Scientist: The target is a DUF2442 domain-containing protein from Cellvibrio sp. PSBB006: MPELSVKKAKHIKSHILDIEFSDGEHRLVDFAPFIFSVGHPDYERYKSESGFLTFKIEDGNLNWDDYTMIFPVEDLYSGKLAR

The starting binder is a nanobody, numbered sequentially along its chain: EVQLVESGGGLVQAGGSLRLSCAASGFDFRILLATWYRQAPGKEREWVAAIYRPGPTVYADSVKGRFTISRDNSKNTVYLQMNSLKPEDTAVYYCNVLVKRPGRPVKQYWGQGTQVTVSS

This is the structural model for those sequences.
Amino acid sequence: MPELSVKKAKHIKSHILDIEFSDGEHRLVDFAPFIFSVGHPDYERYKSESGFLTFKIEDGNLNWDDYTMIFPVEDLYSGKLAR
Amino acid sequence: EVQLVESGGGLVQAGGSLRLSCAASGFDFRILLATWYRQAPGKEREWVAAIYRPGPTVYADSVKGRFTISRDNSKNTVYLQMNSLKPEDTAVYYCNVLVKRPGRPVKQYWGQGTQVTVSS
Repeated sequence: MPELSVKKAKHIKSHILDIEFSDGEHRLVDFAPFIFSVGHPDYERYKSESGFLTFKIEDGNLNWDDYTMIFPVEDLYSGKLAR
Repeated sequence: EVQLVESGGGLVQAGGSLRLSCAASGFDFRILLATWYRQAPGKEREWVAAIYRPGPTVYADSVKGRFTISRDNSKNTVYLQMNSLKPEDTAVYYCNVLVKRPGRPVKQYWGQGTQVTVSS
């Protein structure tokens, strides 16, 4: 099976993205549980929607601020983000 | 290409300690995120601990206070120090890394797993 990758991401509300993957599937992923629990100063900006929405889709994944925040694509697909 | 070698597993009595290592080798890369997962027979794989590029670490509730993830960038190695081990920690432990190489997409690598068995 080809390697799974992120193709598109649409903001739904708050910290929820509708992510389209390379296999054509869509997943709603809520990033708030991670963002509000990680407790590190470098992640505080992501608590606001404006900070959260600064991500870019690069090379098949979601990249926040030169990989300050990044998740395995498989975790995005399953919705089971490490927190 | 990057290759991962996991080591440090084995048989230990309850209350004991083990230190798992996940050594990444290759040319001109950096590790962006390292995660330990585990899977016991007949159960779903679960995440255990992660260390992110800026340095923060996160842990599953079942291991907080007992396990410590760390990394040594000079050796491209990620560690999981496991203290106060319990029989329920018995599983195959897998290392997963997200890797960036110049001019290349971010890529995920999995180790082959190392068995940890905790006897009562």

What does the site look like?

Colleague: The target offers hydrophobic and aromatic residues, including F34, Y43, Y67, I70, F71 and P72, alongside acidic ones such as D59, D66 and D75. All three binder CDRs take part, with help from the framework. The structures and all effects on binding are model predictions, with no experiment behind them.

Scientist: In CDR1, the binder's L33 rests against the target's I70, F71 and P72. What does L33F do?

Colleague: It is predicted to be tolerated, with no gain, so the parent sequence stays. The phenylalanine only grazes the target's R83, and the binder moves, losing the hydrogen bond from its Y37 to D75 while its R104 pairs with the target's E3. New contacts may offset the lost ones.

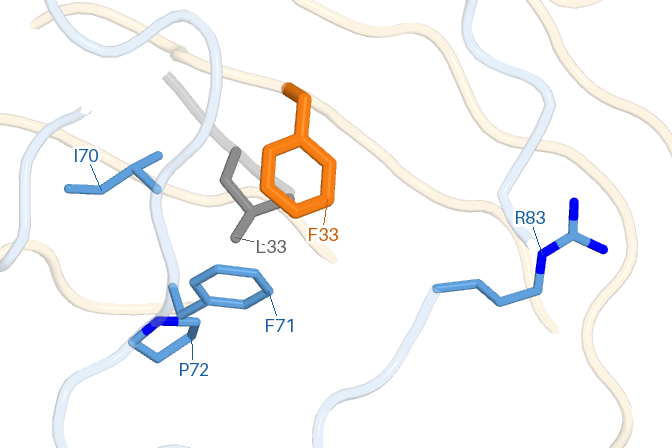
L33F beside target I70, F71, P72 and R83, with the old side chain gray, the new one orange and target residues blue. Throughout, dashed lines are the polar contacts of just the one model drawn; the discussion ignores those that don't recur across predictions.

Scientist: P54 in CDR2 touches the target's D42, Y43 and T68. How about P54T?

Colleague: Predicted stability is about the same. The threonine just brushes H40 and D42, and the binder shifts. Its R53 trades a hydrogen bond to T68 for a salt bridge with D66, which may compensate.

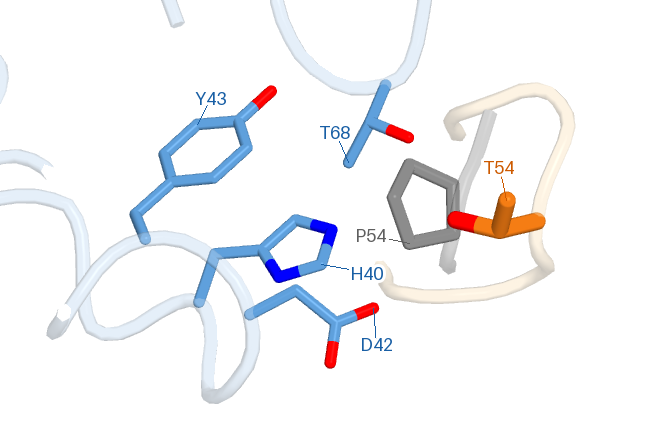
P54T with target H40, D42, Y43 and T68.

Scientist: And P54F, putting an aromatic ring where the proline meets those same residues?

Colleague: That is also predicted to be tolerated. The ring lies against T68, the binder's Y52 reaches Y43, and R53 makes the same trade. Proline seems dispensable here, but neither change is kept.

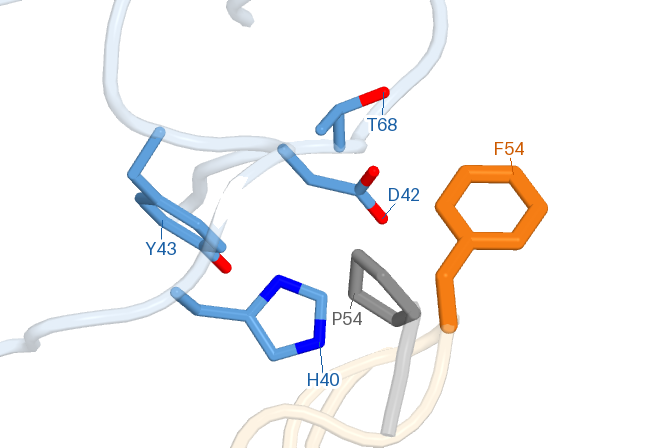
P54F with target H40, D42, Y43 and T68.

Scientist: In CDR3, V106 contacts the target's Y67. What happens with V106Y?

Colleague: The predicted effect is neutral. Tyrosine spreads across the target's E58, D59, N61, Y67 and I70, while the binder's L32 loses I70. Covering more surface evidently need not help.

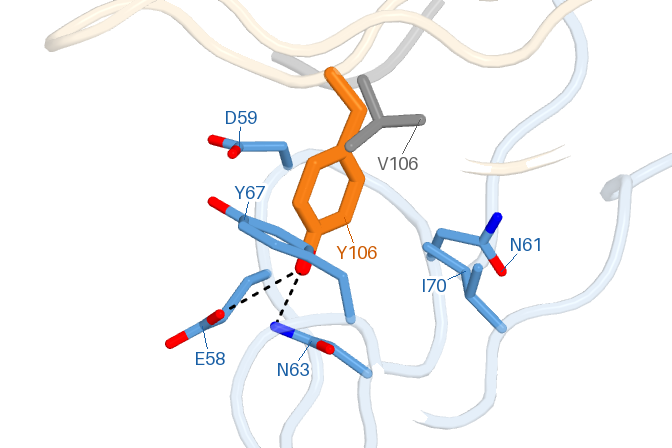
V106Y with target E58, D59, N61, Y67 and I70.

Scientist: What about V106R, bringing a charge to that spot beside Y67?

Colleague: It is predicted to destabilize the complex. No reliable binding arrangement emerges, so there are no contacts to explain the result.

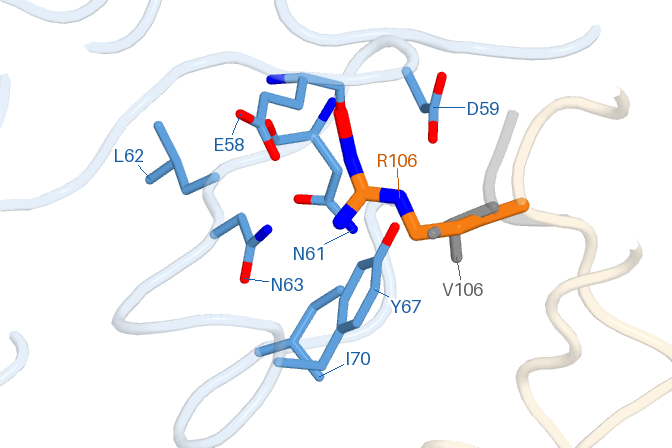
V106R with target E58, D59, N61, Y67 and I70.

Scientist: The binder's K100 forms a salt bridge with the target's D59 and leans on Y67. How does K100A fare?

Colleague: The candidate is predicted to be about as stable as the parent sequence. Alanine makes no lasting contact, but the binder repositions so that its R101 and R104 pair with the target's E3. Those salt bridges may stand in for the original.

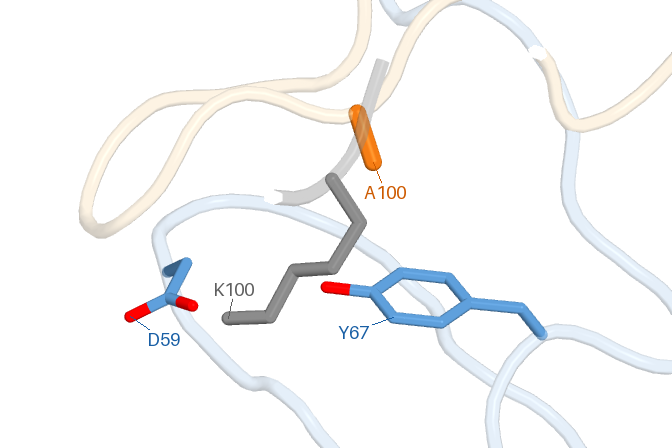
K100A with target D59 and Y67.

Scientist: R53 in CDR2 hydrogen-bonds to the target's T68 and the backbone of D66, and lies against Y67. What if it becomes glycine, R53G?

Colleague: Losing the side chain is predicted to be tolerated. Glycine has no stable contact, and the binder's R30 picks up a hydrogen bond to the D66 backbone.

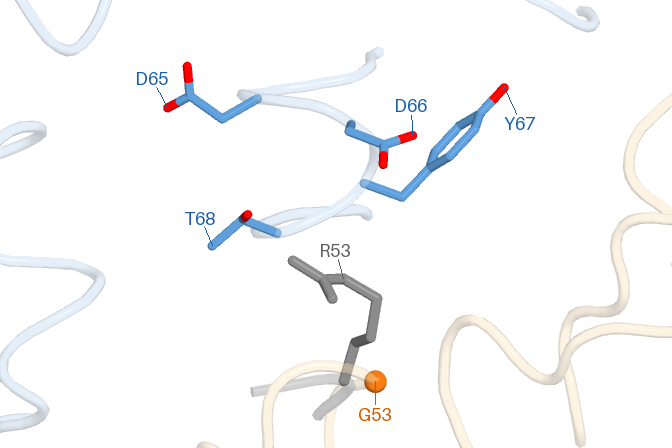
R53G with target D65, D66, Y67 and T68.

Scientist: And R53A, leaving a methyl group in place of that network?

Colleague: Again, predicted stability hardly moves. Alanine holds no contact, and the target's Y43 switches from the binder's P54 to its Y52. The arginine's hydrogen bonds may do little more than replace bonds to water. The starting binder is still the parent sequence.

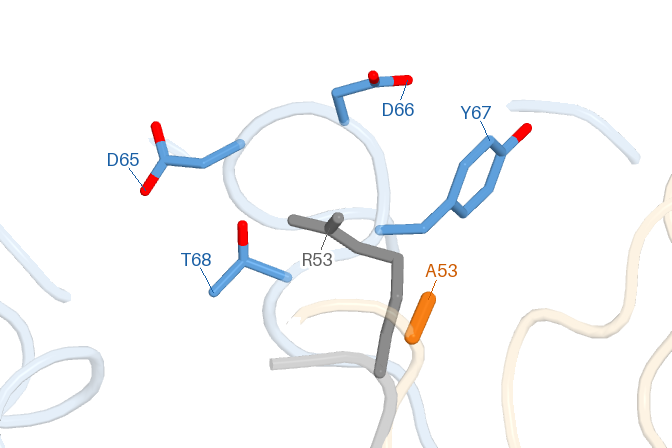
R53A with target D65, D66, Y67 and T68.

Scientist: Y52 in CDR2 sits against the target's F34. What does Y52F do?

Colleague: It is predicted to stabilize the complex greatly, and this candidate becomes the parent sequence. The ring keeps F34 and adds F71, although the binder's Y37 loses its hydrogen bond to D75. Only a hydroxyl is removed, so the likely reason is that this hydrophobic pocket poorly accommodates a polar group.

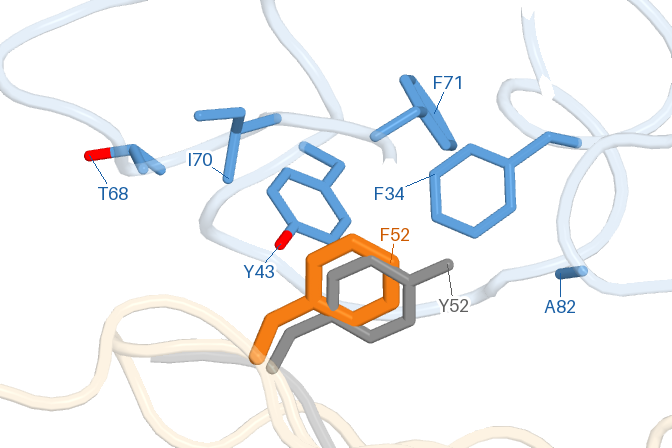
Y52F with target F34, Y43, T68, I70, F71 and A82.

Scientist: With F52 now touching F34 and F71, how does F52I compare?

Colleague: The change is predicted to be severely damaging. Isoleucine leaves both target rings for H40 and Y43, and the binder slides, separating its L32 from I70 and its L33 from P72. Hydrophobicity alone seems insufficient, and the pocket probably needs the reach and flat shape of a ring. F52 stays.

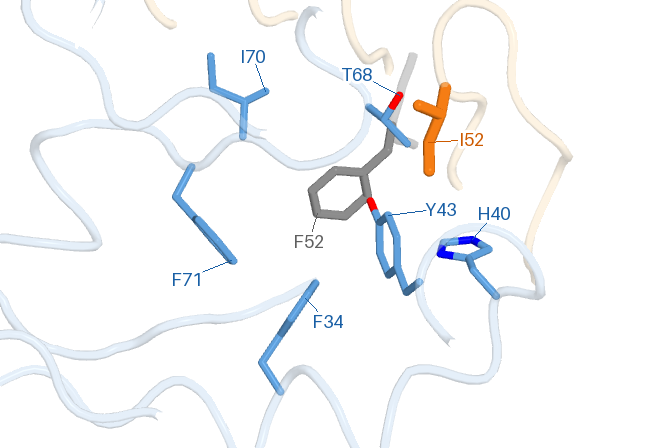
F52I with target F34, H40, Y43, T68, I70 and F71.

Scientist: R104 in CDR3 only skims the target's D59. What about R104S?

Colleague: No real difference is predicted, and the change is not kept. Serine is just as peripheral, suggesting that this charge contributes little in this arrangement.

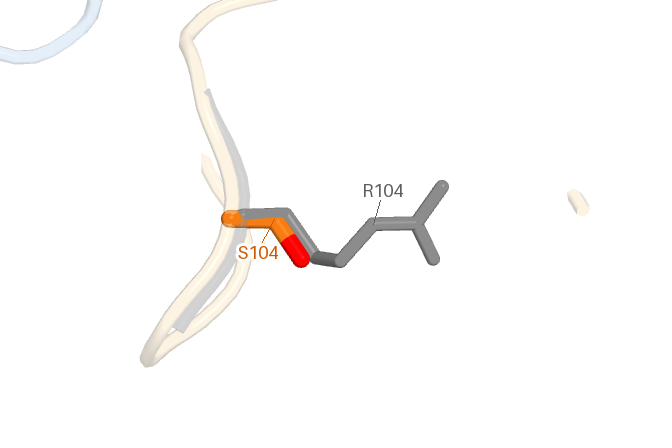
R104S, with no target residue near enough to be drawn.

Scientist: In the current parent sequence, V106 touches the target's D59, Y67 and I70. How does V106R behave in this setting?

Colleague: It is predicted to destabilize this complex too. Arginine forms a salt bridge with the target's E3 and a hydrogen bond to the D59 backbone, but leaves Y67 and I70, while the binder's L98 loses P72. Valine and tyrosine both cover Y67, so the polar gains probably fail to repay the lost hydrophobic packing.

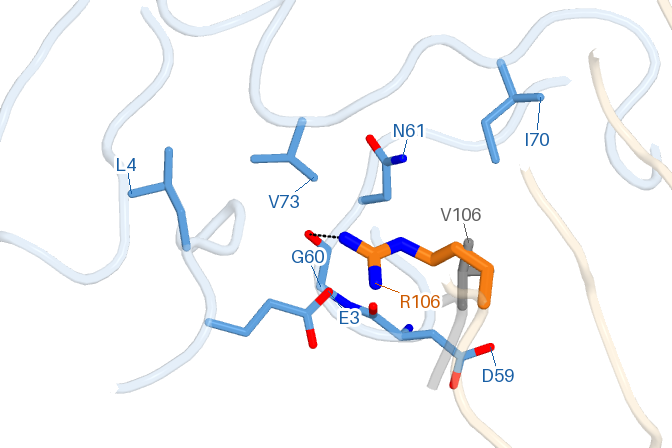
V106R with target E3, D59, G60, N61 and I70.

Scientist: Next door, the binder's P105 now has only a glancing contact with D59. What does P105N do?

Colleague: The change is predicted to be advantageous and joins Y52F in the parent sequence. Asparagine settles against D59, as does the binder's K100, while V106 lets go of it and Q108 reaches the target's P72. A polar side chain may suit this acidic edge, or removing proline may let the loop relax.

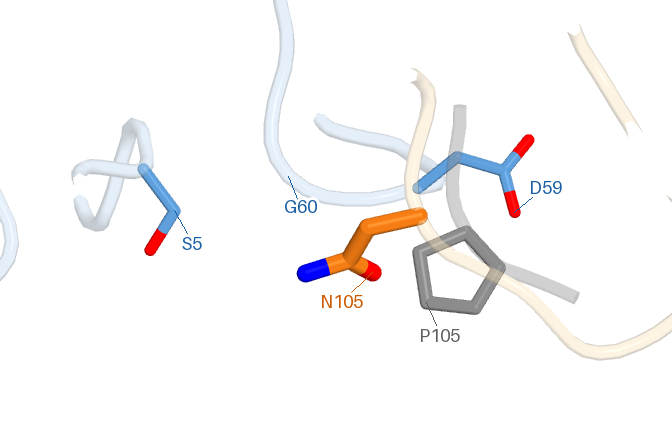
P105N with target S5, D59 and G60.

Scientist: The binder's L33 now touches just P72 on the target. What about L33A?

Colleague: Shortening it is predicted to be damaging. Alanine loses steady contact with the target, though the binder's L98 gains F71. Leucine probably fills space that a methyl group cannot, so it stays.

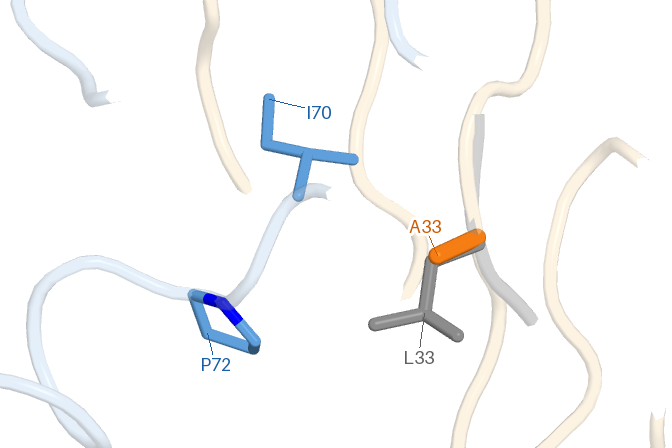
L33A with target I70 and P72.

Scientist: P56 in CDR2 lies against the target's H40 and Y43. How does P56V fare?

Colleague: Valine is predicted to stabilize the complex, and it enters the parent sequence. It keeps the same partners, while the binder's F52 gains Y43 and R53 gains packing against Y67. The benefit may be indirect, with a less constrained CDR2 seating the neighbors better.

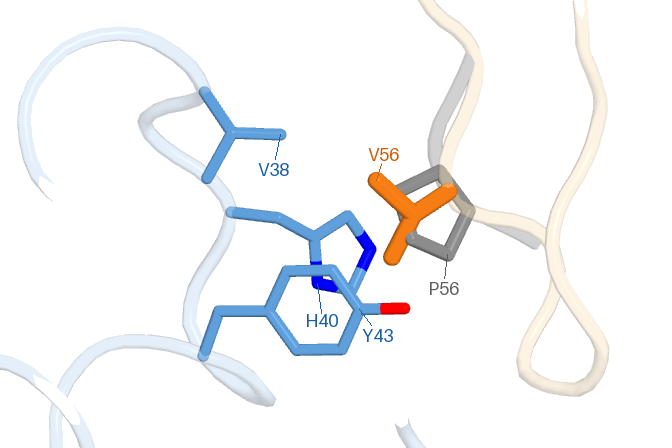
P56V with target V38, H40 and Y43.

Scientist: L32 in CDR1 contacts the target's Y67 and I70. What happens with its isomer, L32I?

Colleague: This candidate is predicted to destabilize the complex and is set aside. Isoleucine touches the same residues, so the contacts don't explain it. Branching nearer the backbone may fit less well.

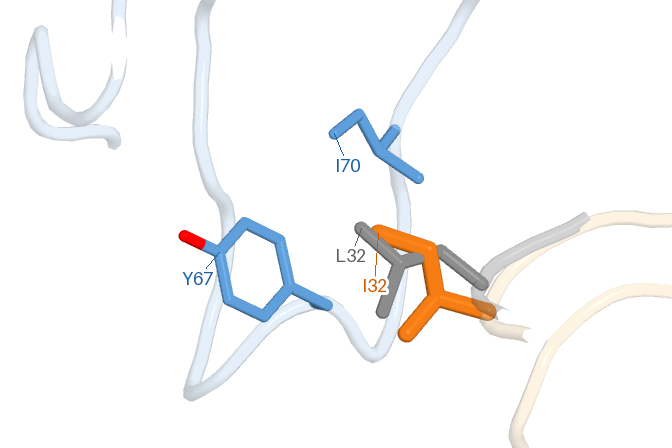
L32I with target Y67 and I70.

Scientist: And L33F in this parent sequence, where the leucine rests on P72?

Colleague: Here it is predicted to be damaging, although the starting binder tolerates it. The ring still touches P72, leaving no clear cause in the contacts. Perhaps the shift that accommodates it in the starting binder is costlier with CDR2 better seated.

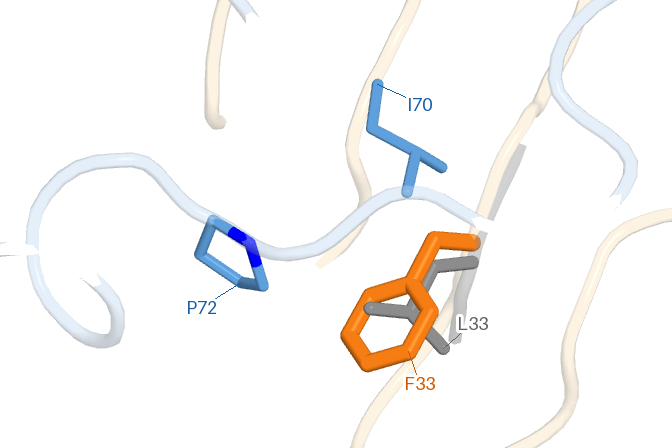
L33F with target I70 and P72.

Scientist: Which candidate is best overall?

Colleague: The one carrying Y52F/P56V/P105N, predicted to form a far more stable complex than the starting binder, with a confidently modelled interface: EVQLVESGGGLVQAGGSLRLSCAASGFDFRILLATWYRQAPGKEREWVAAIFRPGVTVYADSVKGRFTISRDNSKNTVYLQMNSLKPEDTAVYYCNVLVKRPGRNVKQYWGQGTQVTVSS

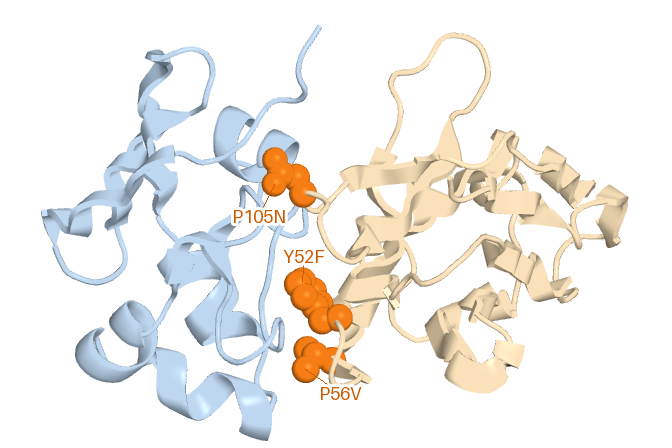
The final complex, with the target pale blue, the binder pale orange and the changed side chains as orange spheres.

Scientist: So what does this target want from a binder?

Colleague: The predictions favor a closely fitted hydrophobic center. Most important is phenylalanine at binder position 52, against the target's F34, Y43 and F71. Leucines at 32 and 33 cover Y67, I70 and P72, and position 106 favors an uncharged side chain that can pack on Y67, with valine sufficient. Around that center, valine at 56 suits H40 and Y43, and asparagine at 105 suits D59, each better than proline.

The binder's R53, P54, K100 and R104 look replaceable, at least singly and in the sequences where they are varied. Its R30 and K107 form modelled salt bridges with the target's D66 and E3, but their value is untested. The predictions argue against a hydroxyl or isoleucine at 52, isoleucine at 32, alanine or phenylalanine at 33 in the improved binder, and arginine at 106, even when it gains a salt bridge.